# Substitutions in a nanobody against a Knr4/Smi1-like protein

The site on this Knr4/Smi1-like domain-containing protein from Bacillota posed a mixed chemical problem. Nonpolar side chains on its strands and helices lay among acidic residues and exposed backbone, so a binder had to cover greasy surface while giving polar groups either partners or access to water. Everything said here about structures and outcomes came from computation rather than measurement.

Target sequence: MSFNLMSLQAMEKSKGYFQNRNALLTEFPEYFTDEDIEEMKDERIKPYLFNKKWIPFAEYCDSCFLMLDFDPAKEGKEGQIICYIHDPDEVIYAAESLTKLIEGIMEEIE

Starting nanobody: QVQLQESGGGLVQPGGSLRLSCAASGTLFSLHTMGWYRQAPGKERELVASILLFRRTKYAESVEGRFTISRDNVKNTLYLQMNSLKPEDTAMYYCRDEDVGSWGQGTQVTVSS

Structure prediction before any mutation:
């Protein structure tokens, strides 16, 4: 597994696309059927595609962004790590915190 | 140090169905590409299906339309639903974590009348 920290310029560009609005998955019926939304359901993550409190900080697997989530759902934690991937668009849970993400990466190395 | 444990194999008649499970013990399961492989006696191990994240799936041509790979990121479990089974699907089936290169021990699937 590998990811790259984003430059400040990349973070500003990503922030312009991700943080300008709060938008639910249901607002994009061309991309998400009700079945897709149910399959993506995770009680730690609110069902948005874009959320002003999701802060991109790293790229993972070329089309994936790791984000700090400061607006978690009921079972989530503030500062948890989520992943956005483009094509097809998905938002998934990655780790409980930045510390836990780093610990998990270190476990994979050795 | 990802450990993988397959289950759900068994003996089934042609046309039948089985669901394989693979329990994973890693902390970053949801970020990993996971795969199912199979190996019949005297043959090389071959990829059956893979899944990246939730919806990026690939299938071997021989199983497309009959097999479905899926995952549960809360339970850290990978699945393979096998429908319309044929005798040529008989093999040992293995779960693999593609990001760390770990393999499970395998579960035997036997399709015979």
């Amino acid at each position: 597994m590998s990811f790259n920290l984003m430059s400040l310029q990349a973070m500003e560009k990503s922030k312009g696309y991700f943080q300008n609005r709060n938008a639910l998955l249901t607002e994009f019926p061309e991309y998400f059927t009700d079945e897709d939304i149910e399959e993506m359901k995770d009680e730690r993550i609110k069902p948005y595609l874009f959320n002003k409190k999701w802060i991109p900080f790293a790229e993972y697997c070329d089309s994936c962004f790791l984000m700090l989530d400061f607006d978690p759902a009921k079972e989530g934690k503030e500062g948890q790590i989520i992943c956005y991937i483009h094509d097809p668009d998905e938002v998934i849970y990655a780790a409980e915190s930045l510390t836990k993400l780093i610990e998990g990466i270190m476990e994979e190395i050795e | 140090q990802v450990q993988l444990q397959e289950s759900g194999g068994g003996l089934v008649q042609p046309g039948g169905s089985l669901r394989l499970s693979c329990a994973a013990s890693g902390t970053l399961f949801s970020l990993h590409t996971m795969g199912w492989y199979r190996q019949a006696p005297g043959k090389e191990r071959e990829l059956v299906a893979s899944i990246l994240l939730f919806r990026r799936t690939k299938y071997a041509e021989s199983v497309e339309g009959r097999f479905t790979i899926s995952r549960d990121n809360v339970k850290n479990t990978l699945y393979l639903q096998m429908n319309s089974l044929k005798p040529e699907d008989t093999a040992m089936y293995y779960c693999r974590d593609e990001d760390v290169g770990s393999w499970g021990q395998g579960t035997q699937v036997t399709v015979s009348s």

Residues were numbered sequentially along each chain, without an antibody scheme. In the starting model, the binder's CDR1 loop placed Leu28 against a target helix and Leu31 against the strands. CDR2 met the region around target Ile85 and Glu90, while CDR3 reached target Tyr60 and Glu108. Each round modified the best design so far, called the template, and was compared with it.

## Round 1: R56L and V100H

The R56L and V100H variant ranked lower than the starting template. Binder Arg56 had hydrogen-bonded to the backbone of target His86 and Asp87, which a leucine side chain cannot do, and binder Val100 had rested against target Glu108. The variant could not be placed reliably, leaving the cause open.

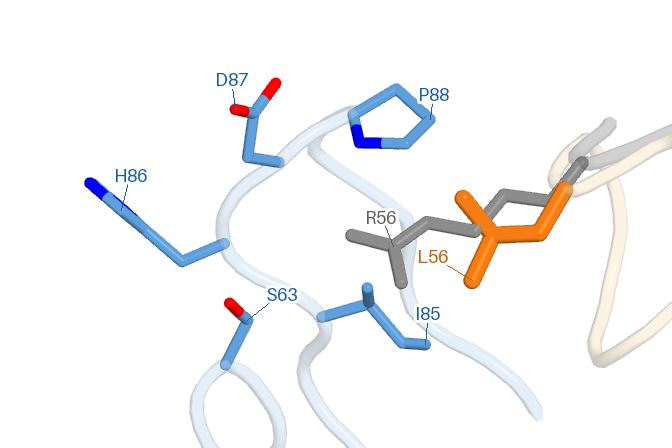
R56L beside target Ile85, His86 and Asp87, with the old side chain in gray, the new one in orange and target residues in blue. These views use one predicted model apiece and draw its polar contacts as dashes; the description keeps to bonds found in a majority of the models.

## Round 2: L31H and D99W

Together, L31H and D99W were predicted to weaken binding. Binder Leu31 had nestled among target Met1, Tyr60, Cys83 and Ala94, and binder Asp99 had hydrogen-bonded to that tyrosine. No dependable geometry emerged, but a polar imidazole in a nonpolar patch and a bulky indole were both plausible liabilities.

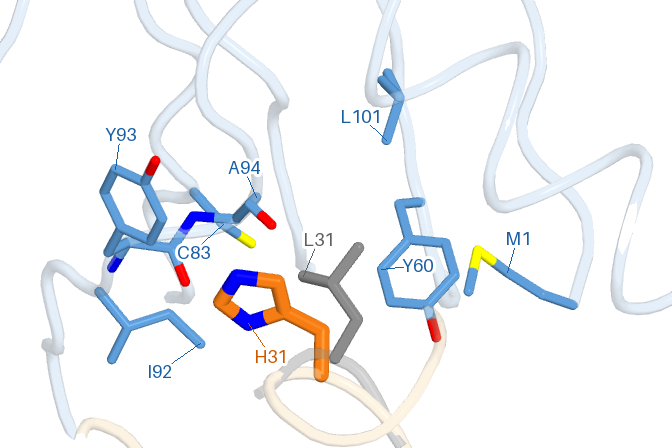
L31H overlaid on the template's pose, near target Met1, Tyr60, Cys83 and Ala94.

## Round 3: L31I and F54L

The substitutions L31I and F54L far outperformed the template in silico and were carried forward. Binder Ile31 kept its predecessor's contacts except for packing against target Tyr60. Binder Leu54 lay against target Ile92 instead of Met40 and retained the backbone hydrogen bond to target Glu90.

Elsewhere, binder Leu52 reached target Cys61 and Ile85, and binder Gln1 formed a backbone hydrogen bond with target Glu107. The reshaped nonpolar side chains may have let the nanobody seat better, although neither was tested alone.

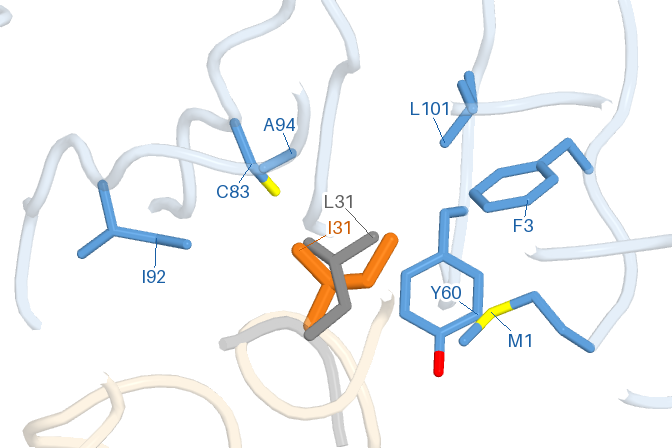
L31I among target Met1, Tyr60, Cys83, Ile92 and Ala94.

## Round 4: S30L and R55M

A large destabilization of the complex was predicted for S30L with R55M. Binder Ser30 had hydrogen-bonded to the backbone of target Tyr93, and binder Arg55 had formed a salt bridge with target Asp36. The new arrangement was uncertain, but neither nonpolar replacement could supply those interactions.

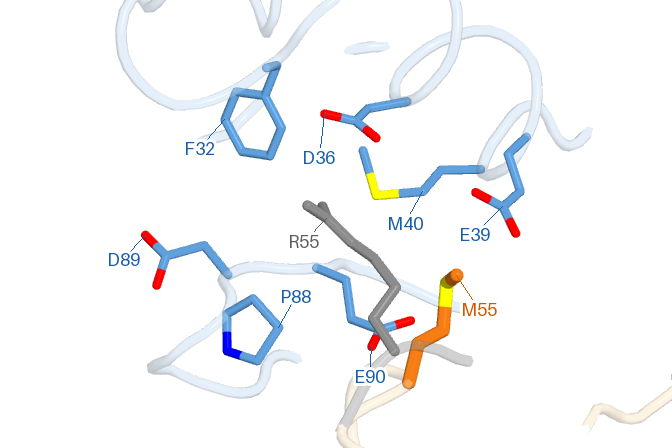
R55M overlaid on the template's pose, near target Asp36, Met40, Pro88 and Glu90.

## Round 5: T33I and D99Q

With T33I and D99Q, the design ranked far lower. Binder Thr33 had only grazed target Cys61, whereas binder Asp99 had engaged target Met1 and Tyr60. Both replacements were larger and might have crowded the interface, though no trustworthy model of the complex was available to show it.

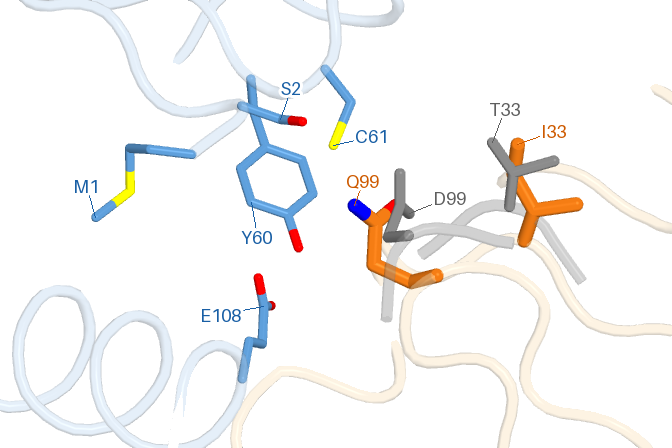
D99Q and T33I with target Met1, Tyr60 and Cys61.

## Round 6: L53P

L53P alone was expected to reduce affinity. Binder Pro53 still touched target Ile85 and Ile92 but no longer reached Cys83 or Glu90. CDR1 also changed: binder Ile31 and His32 lost contact with target Met1, and His32 replaced Ile31 as a hydrogen-bond partner of target Tyr60. Proline's constrained backbone may have altered how the loops sat.

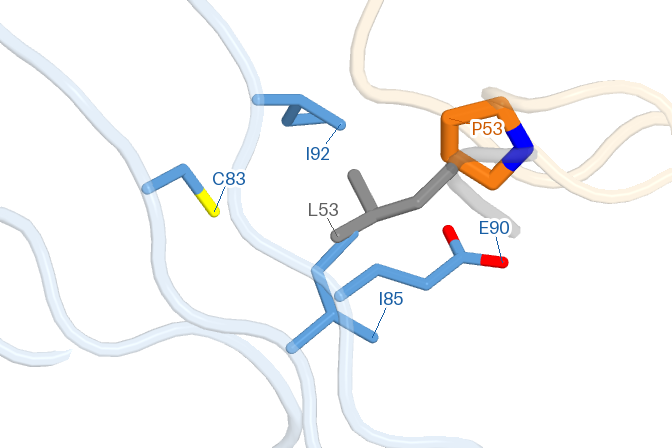
L53P beside target Cys83, Ile85, Glu90 and Ile92.

## Round 7: S30L and R56Y

Combining S30L with R56Y was predicted to weaken binding greatly. Binder Ser30 had bonded to the backbone of target Tyr93, and binder Arg56 to target Ser63, His86 and Asp87; the variant's contacts could not be assigned. This second steep fall involving S30L cast suspicion on that substitution without isolating it.

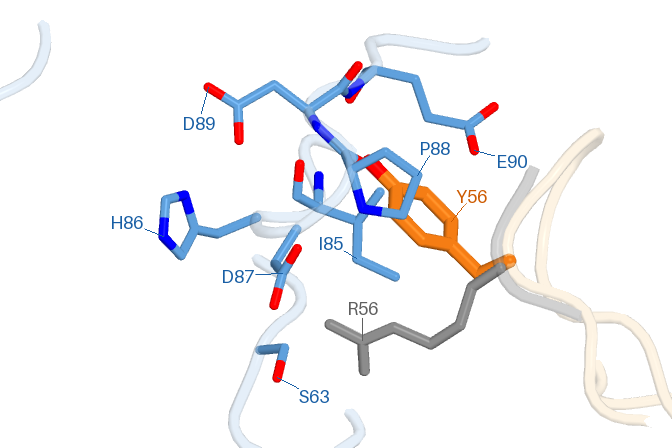
R56Y overlaid on the template's pose, near target Ser63, Ile85, His86 and Asp87.

## Round 8: L28A and D99F

The pair L28A and D99F underperformed in silico. Binder Ala28 gave up leucine's packing against target Leu101, Gly104 and Ile105. Binder Phe99 spread across target Met1, Phe3, Tyr60 and Ile105 but lacked aspartate's hydrogen bond to the tyrosine, and binder Ile31 and His32 lost some packing. The aromatic contacts apparently did not offset these losses.

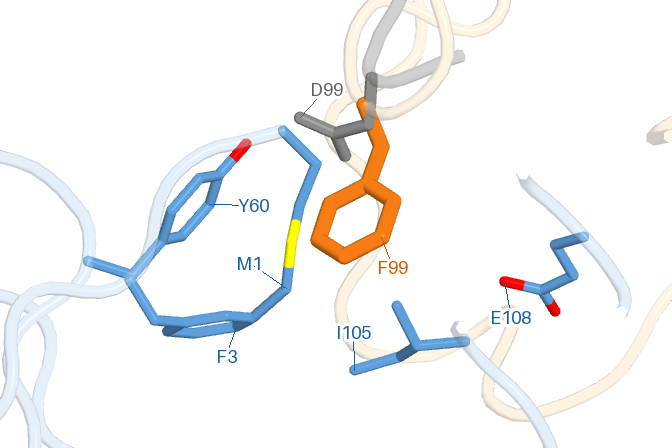
D99F among target Met1, Phe3, Tyr60 and Ile105.

## Round 9: L28V

The single substitution L28V was predicted to destabilize the complex. Binder Val28 retained target Leu101 and Gly104 as neighbors but fell short of Ile105. With no other contact changing, the result suggested that leucine's extra reach mattered for covering this nonpolar helix face.

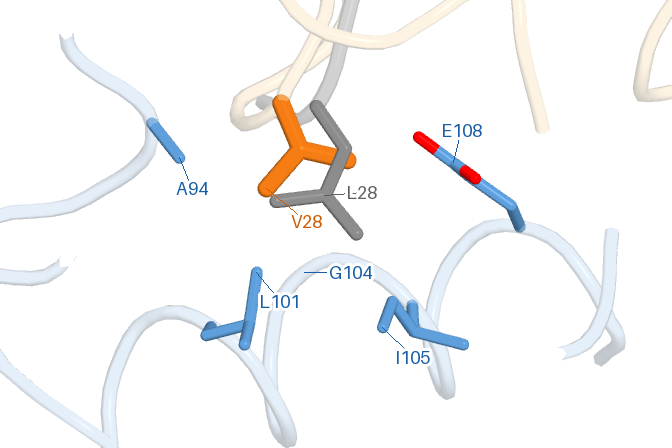
L28V facing target Leu101, Gly104 and Ile105.

## Round 10: R56K and D99S

R56K with D99S was predicted to strengthen binding, and both joined the template. Binder Lys56 kept the positive charge and the contacts with target Ile85 and Asp87, added Pro88, and dropped the hydrogen bonds to Ser63 and His86. Binder Ser99 merely brushed target Tyr60 and Cys61.

Target Tyr60 lost its hydrogen bonds to binder positions 31 and 99, and instead packed and hydrogen-bonded with binder His32. The smaller serine may have permitted this exchange, but the two substitutions' contributions were not separated.

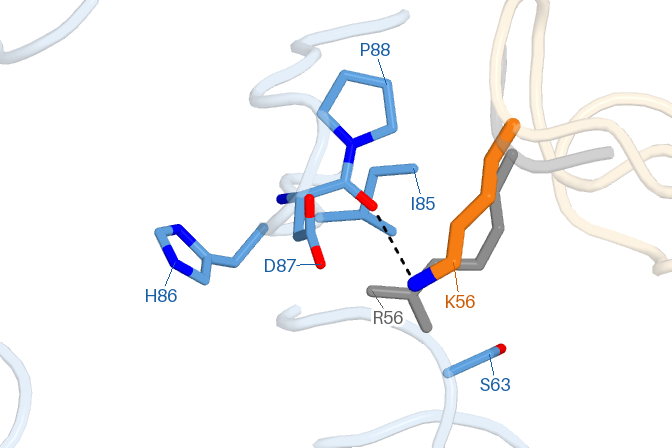
R56K alongside target Ser63, Ile85, Asp87 and Pro88.

## Round 11: T27E and L52N

A sharp reduction in affinity was expected from T27E and L52N. Binder Thr27 had been peripheral, while binder Leu52 had covered target Ser63 and Ile85. The variant's orientation remained unresolved. Asparagine was probably a poor partner for isoleucine, and glutamate may have been repelled by the acidic target.

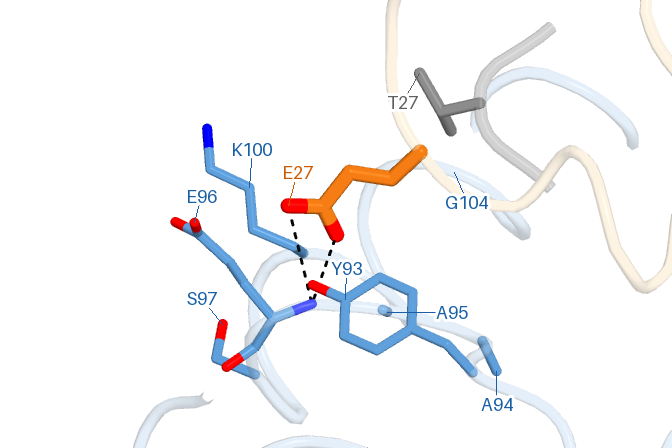
T27E near target Ala94, Glu96, Lys100 and Gly104.

## Round 12: L53G

L53G ranked higher and was adopted into the template. Binder Leu53 had pressed against target Cys83, Ile85, Glu90 and Ile92, whereas glycine made only glancing contact. Nearby, binder Arg55 gained target Phe32, binder Leu54 left target Ile92, and binder Lys56 left target Ile85 and exchanged its hydrogen bond to target Asp87 for packing.

These contacts did not readily explain the gain. Since proline had ranked lower here, backbone freedom may have mattered more than side-chain coverage.

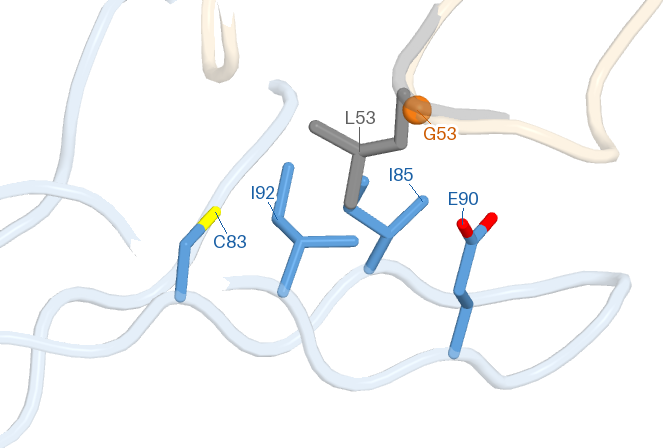
L53G next to target Cys83, Ile85, Glu90 and Ile92.

## Round 13: R55G

R55G was predicted to destabilize the complex severely. Binder Arg55 had stretched along target Phe32, Met40, Pro88 and Glu90, paired its charge with target Asp36 and hydrogen-bonded to the backbone of target Asp89. Without it, no convincing binding mode was found. This isolated change marked the arginine as a likely anchor.

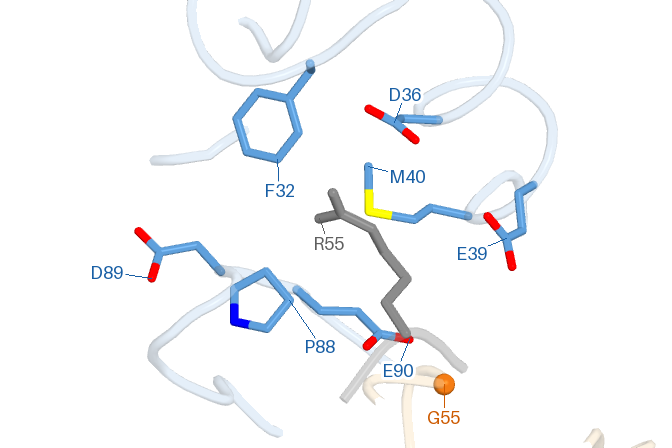
R55G overlaid on the template's pose, near target Phe32, Asp36, Met40 and Asp89.

## Round 14: L54F and V100N

L54F and V100N left the ranking about level, so the template was retained. Binder Phe54 added packing against target Glu90 and Ile92. Binder Asn100 hydrogen-bonded to target Glu108 in place of valine's nonpolar contact, while binder His32 lost its own bond to that glutamate. Gains and losses may have cancelled.

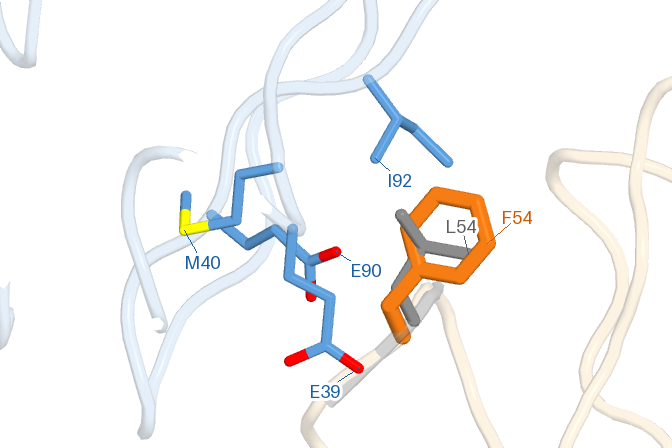
L54F with target Met40, Glu90 and Ile92.

## Round 15: L28A and L54T

Weaker binding was predicted for L28A with L54T. Binder Ala28 again lost the packing on the target helix, making a backbone hydrogen bond to target Glu108 instead, and binder Thr54 added a hydrogen bond to target Glu90. Binder Arg55 also lost target Phe32 and Asp89. Given the L28V result, shortening position 28 probably contributed.

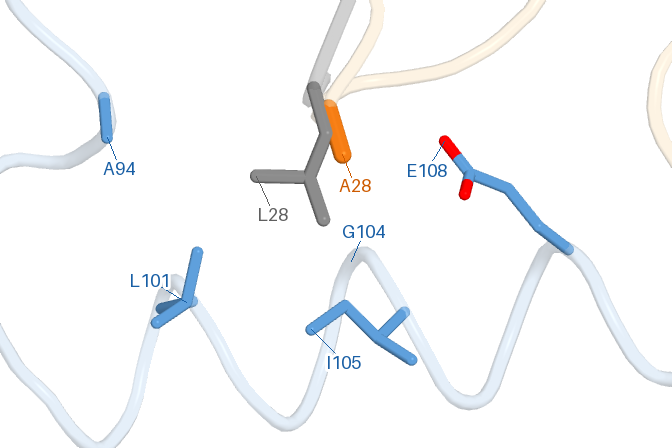
L28A opposite target Leu101, Gly104, Ile105 and Glu108.

## Round 16: S30I

On its own, S30I underperformed the template in silico. The hydrogen bond from binder Ser30 to the backbone of target Tyr93 disappeared, and isoleucine only skimmed target Ile92, Tyr93 and Ala94. Taken with both S30L variants, this suggested that a small hydroxyl suited the exposed strand backbone better than a larger hydrocarbon.

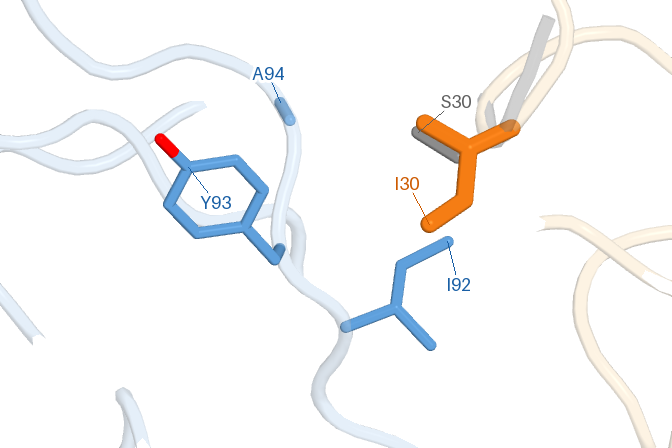
S30I beside target Ile92, Tyr93 and Ala94.

## Round 17: K56G

Predicted binding was essentially unchanged by K56G, which was not carried forward. Binder Lys56 had bonded to the backbone of target His86 and leaned on target Asp87 and Pro88, while glycine scarcely met the target. Those contacts evidently offered little net benefit, perhaps because ordering and desolvating a flexible lysine carries a cost.

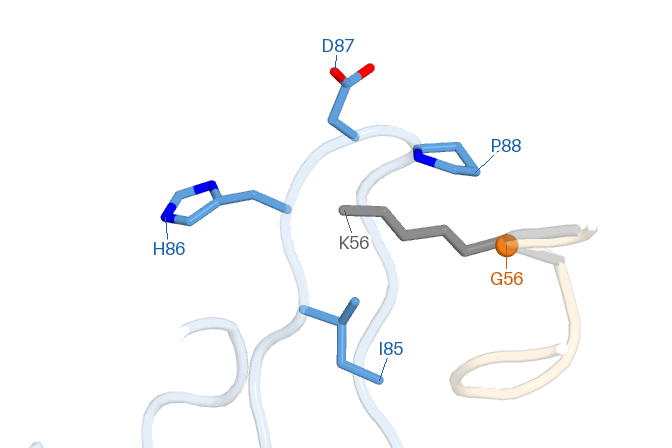
K56G near target His86, Asp87 and Pro88.

## Round 18: T27N and L52P

The T27N and L52P variant ranked far below the template. Binder Asn27 gained a hydrogen bond to target Glu107, but binder Pro52 lost leucine's packing against target Ser63 and hardly reached Ile85. As in round 11, removing Leu52 was a plausible cause, although position 27 changed on both occasions.

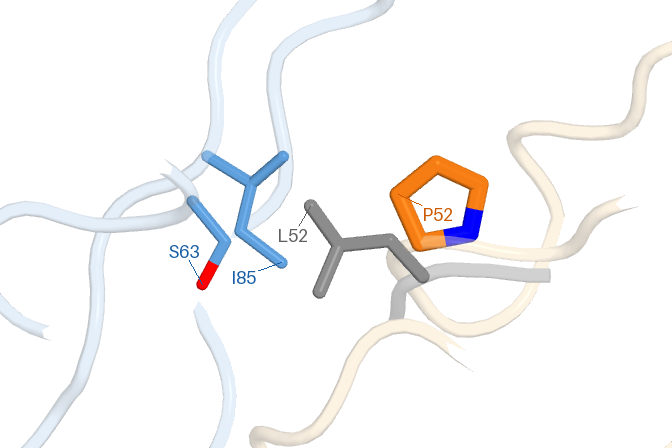
L52P next to target Ser63 and Ile85.

## Round 19: V100I

V100I performed about as well as the template in silico and was not adopted. Binder Ile100 rested on target Glu108 just as valine had, so the extra carbon seemed to add little. Elsewhere, binder Thr27 gained hydrogen bonding to target Glu107, and binder Leu52 lost contact with target Ser63.

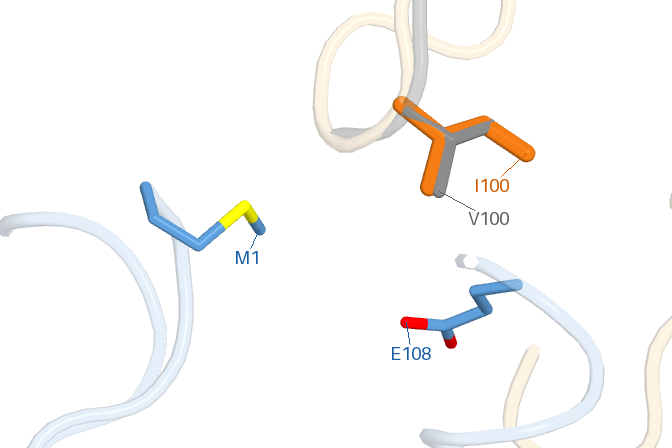
V100I with target Met1 and Glu108.

## The final design and the target's preferences

The best design came from round 12 and carried L31I, L53G, F54L, R56K and D99S. It ranked far above the starting nanobody, and its interface was predicted with confidence.

Final sequence: QVQLQESGGGLVQPGGSLRLSCAASGTLFSIHTMGWYRQAPGKERELVASILGLRKTKYAESVEGRFTISRDNVKNTLYLQMNSLKPEDTAMYYCRDESVGSWGQGTQVTVSS

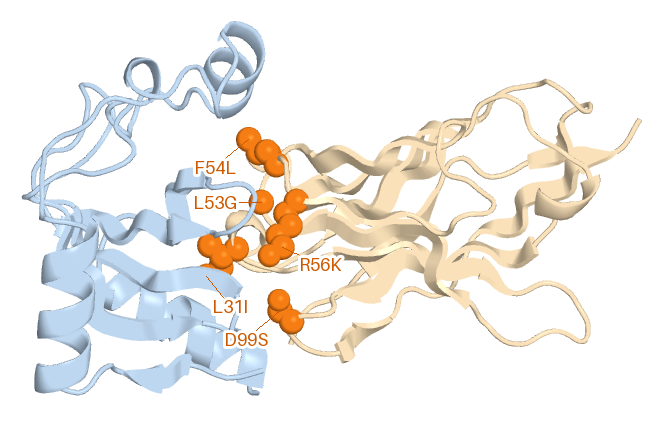
The whole final complex, with the target in pale blue, the binder in pale orange and the side chains that differ from the start as orange spheres.

The predictions most clearly favored three binder side chains, each tested alone. Arginine at 55 supplied a positive charge for target Asp36 and a long side chain for the surrounding surface. Leucine at 28 spanned the target helix from Leu101 to Ile105, and serine at 30 offered a hydroxyl to the backbone of target Tyr93. Glycine at 53 was also favored on its own, possibly for its flexibility.

Paired substitutions gave less direct support for aliphatic residues at binder positions 31 and 52, against the target's strands, and for a small residue at 99. Binder His32 bridged target Tyr60 and Glu108 in the model but was never varied. Binder positions 54, 56 and 100 tolerated some alternatives.

The predictions argued against shortening binder Leu28, removing Arg55, placing a bulky nonpolar residue at 30 or putting proline at 53, and more tentatively against proline or asparagine at 52. Overall, they favored aliphatic side chains fitted to the nonpolar patches, a small hydrogen-bonding residue beside the strand, and a pliable CDR2 presenting arginine to the acidic edge of the site.